# Mutating a helical minibinder against a DUF6942 family protein

A surface rich in arginine poses a mixed chemical problem: each long, flexible side chain combines a hydrocarbon stem with a charged tip that is costly to remove from water. The site considered here, on a DUF6942 family protein from Aliamphritea, sets several arginines among polar and aromatic residues on helices and loops.

Target sequence: MNERLSSLGNPHAEIRLYLPTPPALENGWQGYDDTVRQNGNHWRKILIILSKIVAQTDDWRYHRDNRLLESEAIDFSNQLNSRAALHLVAGKASWERLGLVRADQSPADAGFTALDDSTVLWRRDNLILTPYPDYRQFPNRQIDCLRSALGNDLR

Starting binder, 88 residues: MPLSLDEIVNRLRRRVDLEPEQWDQFYDAVDRMIAAESAAALAREAAGEPELSPAEEEFNRFYRRLLDILESGEDARARLLELIREAQ

The two are predicted to dock like this:
Amino acid sequence: MNERLSSLGNPHAEIRLYLPTPPALENGWQGYDDTVRQNGNHWRKILIILSKIVAQTDDWRYHRDNRLLESEAIDFSNQLNSRAALHLVAGKASWERLGLVRADQSPADAGFTALDDSTVLWRRDNLILTPYPDYRQFPNRQIDCLRSALGNDLR
Amino acid sequence: MPLSLDEIVNRLRRRVDLEPEQWDQFYDAVDRMIAAESAAALAREAAGEPELSPAEEEFNRFYRRLLDILESGEDARARLLELIREAQ
């Protein structure tokens, strides 16, 4: 069995984002701009949305350019990492891959409670189900909602 | 199959040399257009409205303008900077 990239960022991260497919990184993680150069607009949107969610201040561009993945992680494995305080599981494919919601099941039936009126964000304990991080699926209103929920939990 | 917006953006990024701040301004414009178009499309479908909303028509014009810029060769940088200026 060949080893695959299982995660990026802080192995002790309090916040972990789960996505299905890692980016191409010729020399490992070298920051936002390097990742966008190698992977294009798809990964640009992921990293910006992640930065908007987790930045300690309203200056998400500072986080993106100077702090990204220092205190958070992106995880591509098939298992939740129990060391994380909060798990952000993005997109139905990842919900299913991690065994959190079956393809024929609603999040509510799996014991999750909606965090927002549009029923886009769902929570059970320290698990949050989100849309895949692109602006068609994860608009700024819901990004702000998630950021607010994180502030309440972590501080 | 027409090019996706993501692929147009990727090709512009590879072909045109802009400062990081200028790329950020461009990306902001792209992301706003996508968000507005998506919200308007959902509202139109929910209402059963057959005609495109102004936001959807604006997105179509924006998409075509980016295609024209990509195909403009040596003029691409100047045209992209003009688009960025207009979006401010």
């Amino acid at each position: 069995m060949n080893e695959r990239l299982s995660s990026l960022g802080n192995p002790h991260a309090e916040i972990r984002l789960y996505l299905p497919t890692p980016p191409a990184l010729e020399n490992g993680w070298q920051g936002y701009d390097d990742t966008v150069r190698q992977n294009g607009n798809h990964w640009r949107k992921i990293l910006i949305i992640l930065s908007k969610i987790v930045a300690q201040t309203d200056d998400w561009r500072y986080h993106r350019d100077n702090r990204l993945l220092e205190s958070e992680a992106i995880d591509f494995s098939n298992q939740l990492n129990s060391r994380a305080a909060l798990h952000l599981v993005a997109g139905k494919a990842s919900w299913e891959r991690l065994g959190l919601v079956r393809a024929d099941q609603s999040p509510a039936d799996a014991g999750f409670t909606a965090l927002d009126d549009s029923t886009v964000l769902w929570r059970r304990d320290n698990l949050i189900l989100t849309p895949y991080p692109d602006y068609r699926q994860f608009p700024n209103r819901q990004i702000d909602c998630l950021r607010s929920a994180l502030g309440n939990d972590l501080r | 199959m027409p090019l996706s917006l993501d692929e147009i953006v990727n090709r512009l990024r590879r072909r045109v040399d802009l400062e990081p701040e200028q790329w950020d301004q461009f990306y902001d414009a792209v992301d706003r257009m996508i968000a507005a178009e998506s919200a308007a499309a959902l509202a139109r479908e929910a209402a059963g409205e057959p005609e495109l909303s102004p936001a959807e028509e604006e997105f179509n014009r924006f998409y075509r303008r980016l295609l024209d810029i990509l195909e403009s060769g040596e003029d691409a940088r100047a045209r992209l900077l003009e688009l960025i200026r207009e979006a401010q």

All structures and outcomes are computed predictions, and none has been confirmed by experiment. The starting binder meets the target with helices 1 and 2 and serves as the first running best.

## R13V and I34Y

Binder Arg13, on helix 1, has no lasting target contact, while Ile34, on helix 2, rests against target Arg136. The predicted effect of R13V and I34Y on binding is strongly negative. Tyr34 lies against target Tyr135 instead, and binder Ser38 gains a hydrogen bond, but binder Asp24 loses its salt bridge to target Arg61. The ring may be too bulky here, although R13V could also contribute.

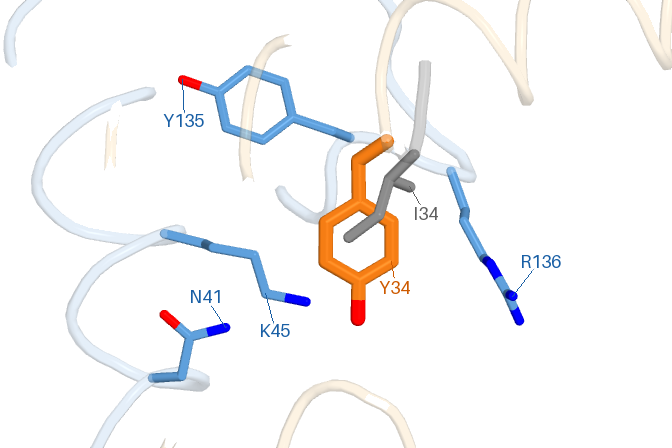
I34Y is shown with the old side chain gray, the new one orange, and target Asn41, Lys45, Tyr135 and Arg136 blue. Dashes in these pictures mark polar contacts in a single prediction; the text counts only contacts that most of the models share.

## V9A and R13A

Alanine replaces binder Val9, which touches target Asn41, and the unengaged Arg13, both on helix 1. With these mutations, affinity is expected to fall sharply. Neither alanine holds a contact, and the binder shifts, its Asp24 trading target Arg61 for Tyr32 and Arg44. Valine may help seat the helix, but its role is not isolated.

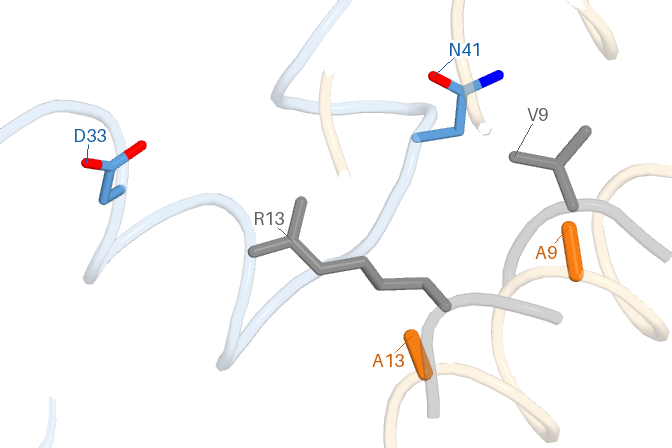
V9A and R13A are shown with target Asp33 and Asn41.

## Y27Q and S38E

On binder helix 2, Tyr27 lies against target Arg44 and Ser38 grazes target Arg136. With Y27Q and S38E, modelled binding weakens greatly. The variant cannot be placed reliably, so no contacts explain the result, though losing an aromatic ring beside arginine is a plausible cost.

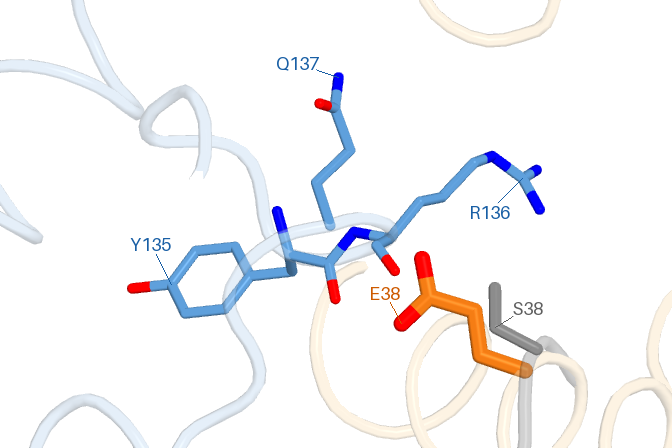
S38E, superimposed on the earlier pose, is shown with target Tyr135, Arg136 and Gln137.

## I34T and E57R

Threonine replaces binder Ile34, which touches target Arg136, and arginine replaces Glu57, unengaged on helix 3. Next to the running best, this variant is predicted to bind better, and both mutations are carried forward. Thr34 touches target Tyr135 and Arg136, and binder Ser38 gains a hydrogen bond to that arginine's backbone. Arg57 finds no partner, so the smaller, more polar threonine is the likelier, though unproven, cause.

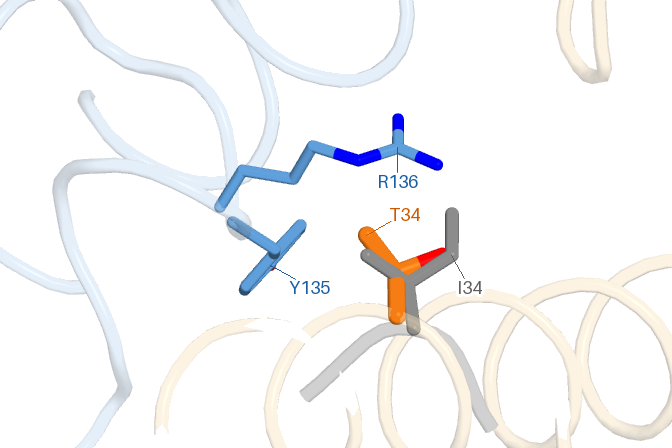
I34T is shown with target Tyr135 and Arg136.

## N10G and S38N

Binder Asn10, on helix 1, touches target Gly40 and hydrogen-bonds to the backbone of Asn41; binder Ser38 bonds to the backbone of target Arg136. Against the running best, N10G with S38N is predicted to give a much poorer binder. No dependable pose emerges. Both backbone bonds may be lost, and glycine may loosen the helix.

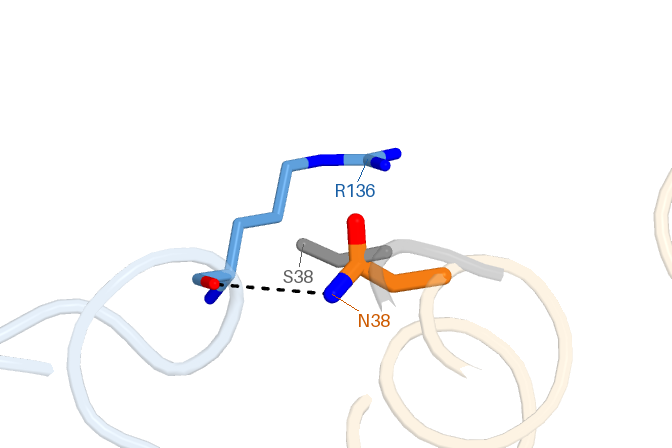
S38N is shown with target Arg136.

## N10L and D24A

Leucine replaces binder Asn10, beside target Gly40 and Asn41, while alanine replaces Asp24, which links helix 2 to target Arg61 and Arg64 through salt bridges. The computed effect on binding is strongly negative. The binder's placement is uncertain, perhaps because neither hydrocarbon side chain can supply the original polar interactions.

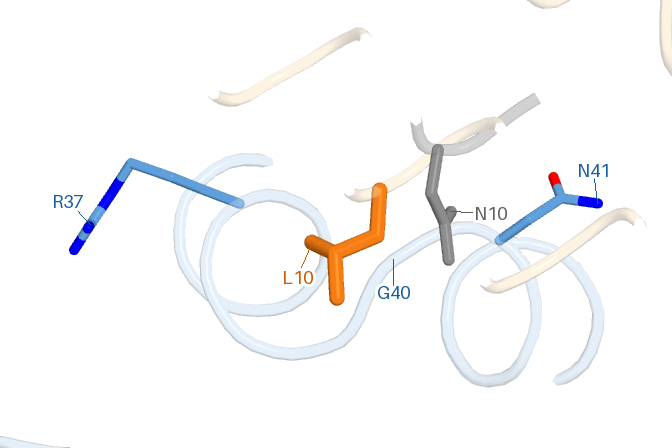
N10L is shown with target Arg37, Gly40 and Asn41.

## E37D

Binder Glu37, on helix 2, only brushes target Arg136 in the running best. With E37D, affinity is expected to stay about level, and the mutation is not kept. Asp37 forms a salt bridge with that arginine, suggesting that either acid suits the position.

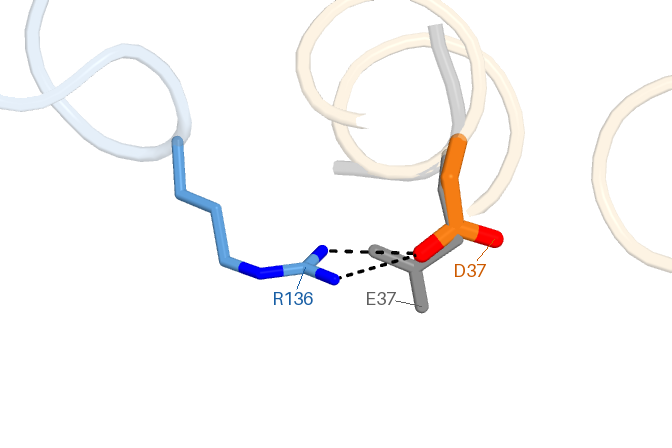
E37D is shown with target Arg136.

## T34D

Binder Thr34 sits against target Tyr135 and Arg136. With T34D, predicted binding holds roughly steady, and threonine stays. Aspartate keeps only the arginine contact, without forming a salt bridge, while binder Ala35 takes up the tyrosine. Compact size may matter more than charge at position 34.

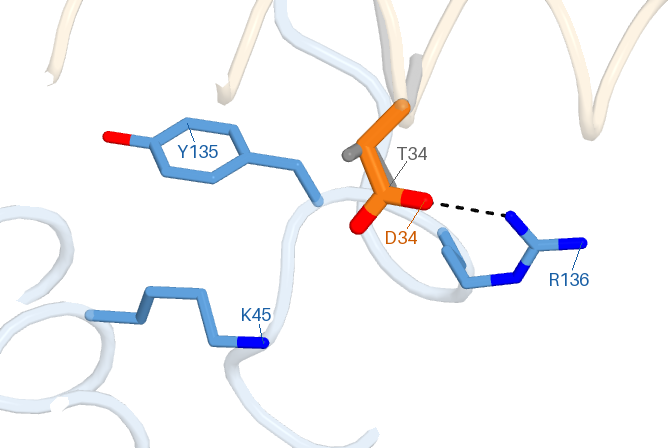
T34D is shown with target Lys45, Tyr135 and Arg136.

## D6N and F59R

Binder Asp6, on helix 1, hydrogen-bonds to target Asn41 and pairs with Lys45; binder Phe59, on helix 3, skims target Arg136. The variant carrying D6N and F59R is predicted to bind far worse than the running best. Asn6 keeps the hydrogen bond but loses the salt bridge, and Arg59 is unengaged. The binder shifts, bringing its Arg13 to target Asp33 and Arg37 while shedding contacts at its own positions 9, 31 and 34. Lost charge pairing may release helix 1, though replacing phenylalanine could also disturb the fold.

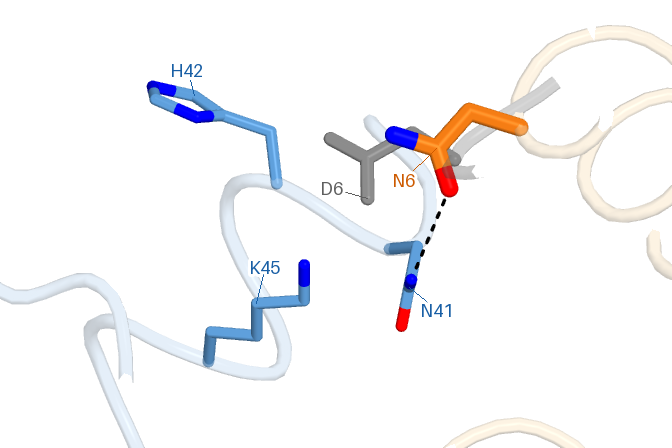
D6N is shown with target Asn41, His42 and Lys45.

## S38A and A41E

Alanine replaces binder Ser38, hydrogen-bonded to the backbone of target Arg136, and glutamate replaces the unengaged Ala41, one turn along helix 2. The pair is predicted to give a better binder, which becomes the running best. Ala38 still touches the arginine, and Glu41 forms a salt bridge with it. The added ion pair probably outweighs the lost hydrogen bond, although neither mutation is tested alone.

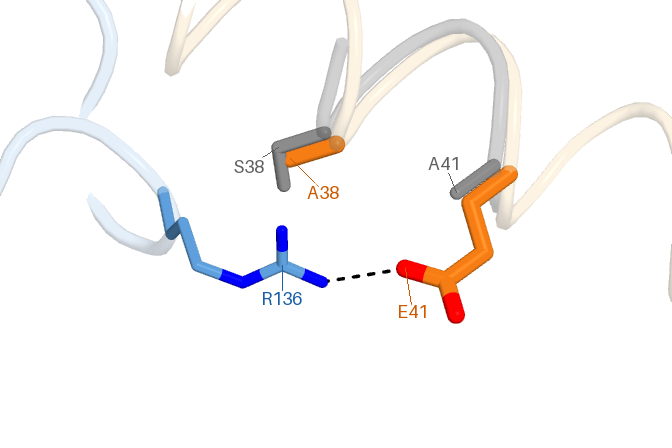
S38A and A41E are shown with target Arg136.

## D24S and E41H

Binder Asp24 pairs with target Arg61 and Arg64, and binder Glu41 with target Arg136. The modelled effect of D24S and E41H on binding is strongly negative. Neither new residue maintains a contact, so the loss likely reflects missing salt bridges at both ends of the contacting stretch of helix 2.

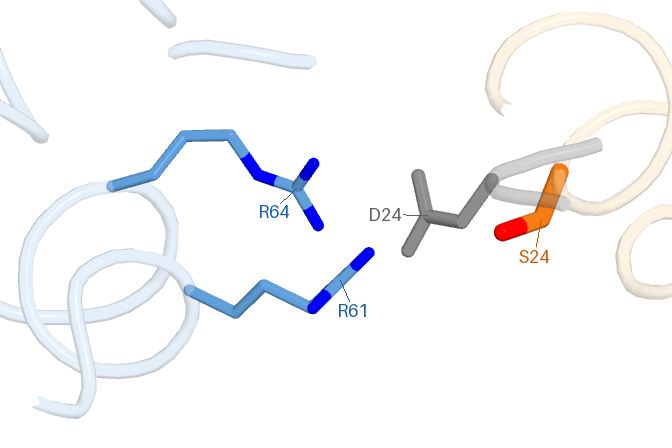
D24S is shown with target Arg61 and Arg64.

## A35Q

Binder Ala35, on helix 2, scarcely reaches target Tyr135 and Pro139. With A35Q, affinity is expected to increase, and the mutation is carried forward. Gln35 lies against both residues and hydrogen-bonds to the backbone of target Asn140. Its longer side chain appears to fill available space while delivering an amide to a polar partner.

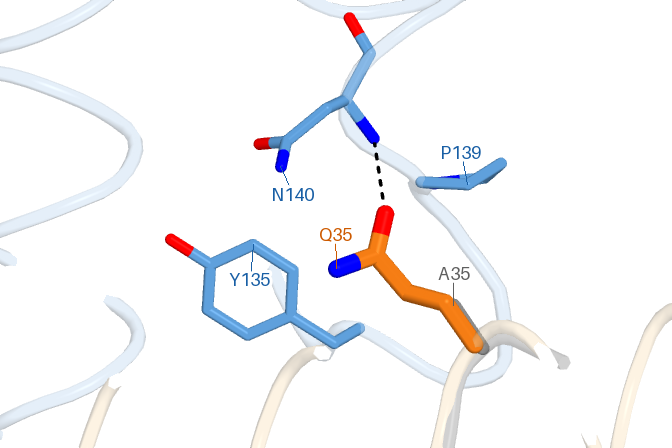
A35Q is shown with target Tyr135, Pro139 and Asn140.

## D31S and E37D

On helix 2, binder Asp31 pairs with target Arg44 and touches Tyr135, while binder Glu37 now pairs with target Arg136. With D31S and E37D, computed binding weakens greatly. Ser31 keeps the tyrosine contact but loses the salt bridge, and binder Thr34 parts from that tyrosine. Because Asp37 retains its bridge and was roughly neutral alone, the lost charge at position 31 is the likely cause.

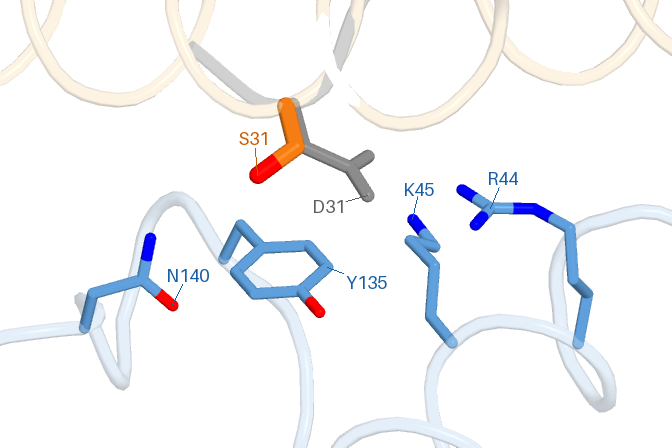
D31S is shown with target Arg44, Lys45, Tyr135 and Asn140.

## D24T and E37D

Threonine replaces binder Asp24, the partner of target Arg61 and Arg64, and aspartate again replaces binder Glu37, the partner of target Arg136. This variant is predicted to bind far worse than the running best. Thr24 holds neither of its arginines, whereas Asp37 keeps its bridge. New contacts from binder Gln35 to target Asn140 and binder Ala38 to target Pro139 apparently cannot offset the missing carboxylate.

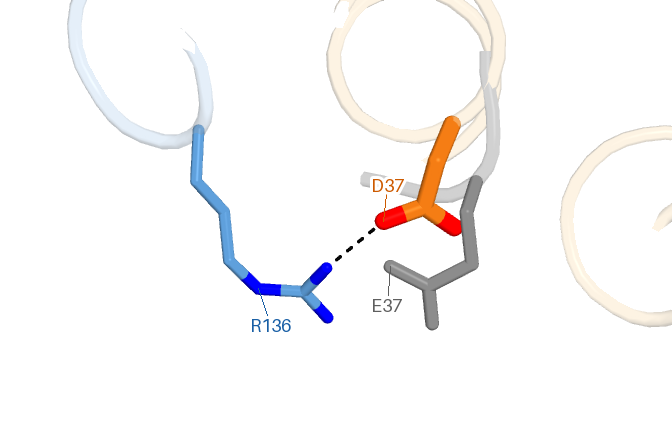
E37D is shown with target Arg136.

## N10T and Y27I

Binder Asn10 meets target Gly40 and Asn41, and binder Tyr27 lies against target Arg44. N10T with Y27I is predicted to leave a much poorer binder than the running best. Without a trustworthy pose, the explanation is tentative: threonine may not reach the target backbone, and isoleucine offers arginine no aromatic face.

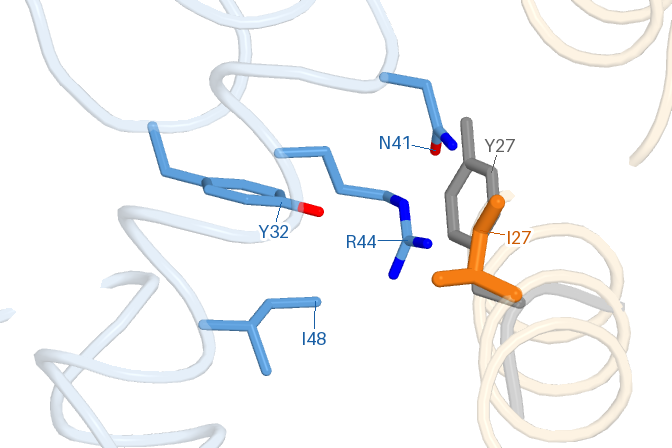
Y27I, superimposed on the earlier pose, is shown with target Tyr32, Asn41, Arg44 and Ile48.

## D24F and A38E

Phenylalanine replaces binder Asp24, paired with target Arg61 and Arg64, and glutamate replaces binder Ala38, which touches target Arg136. The predicted effect on binding is strongly negative. The complex cannot be modelled reliably, but phenylalanine cannot form salt bridges, and glutamate may crowd the target loop despite its complementary charge.

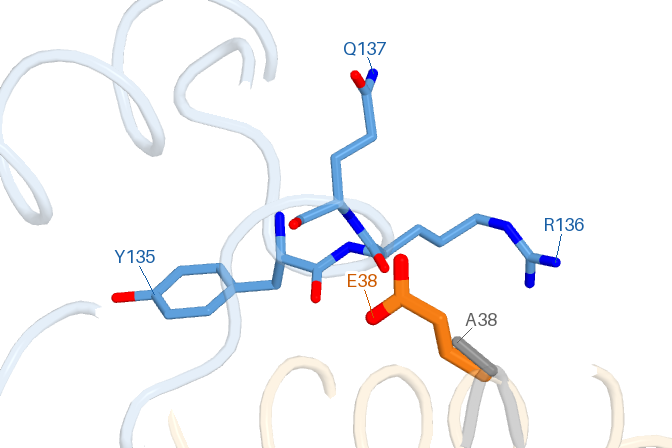
A38E, superimposed on the earlier pose, is shown with target Tyr135, Arg136 and Gln137.

## The design with I34T, A35Q, S38A, A41E and E57R

The best design overall carries these five mutations. Its interface is modelled with confidence, and it is predicted to bind far better than the starting binder.

Final sequence: MPLSLDEIVNRLRRRVDLEPEQWDQFYDAVDRMTQAEAAAELAREAAGEPELSPAEREFNRFYRRLLDILESGEDARARLLELIREAQ

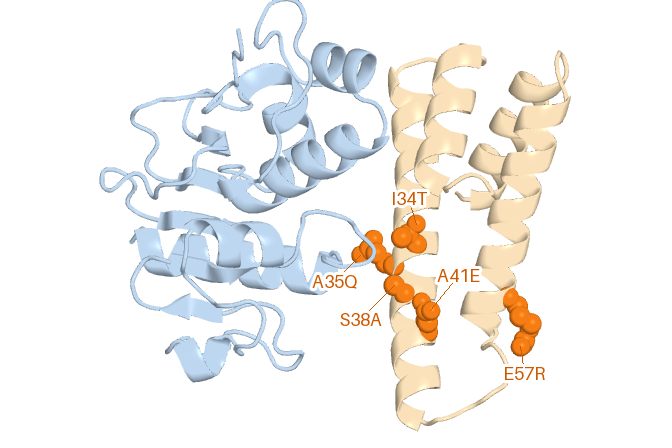
The final complex shows the target in pale blue, the binder in pale orange, and side chains that differ from the start as orange spheres.

## What the target asks of a binder

The predictions favor carboxylates placed opposite the target's basic residues: binder Asp6 facing Lys45, Asp24 facing Arg61 and Arg64, Asp31 facing Arg44, and Glu41 with either acid at position 37 facing Arg136. Binder Asp28 also pairs with target Arg61 but is untested. The evidence is strongest at binder positions 24 and 31.

Beside the target loop bearing Tyr135 and Arg136, the predictions favor compact binder residues, threonine or aspartate at 34 and alanine at 38, with glutamine at 35 reaching the target backbone. They also favor retaining binder Val9 and Asn10 against target Asn41, and binder Tyr27 against target Arg44, although this evidence comes only from paired mutations. With the same caution, they argue against neutralizing the interface acids, placing a large ring at 34, or enlarging position 38 beyond serine.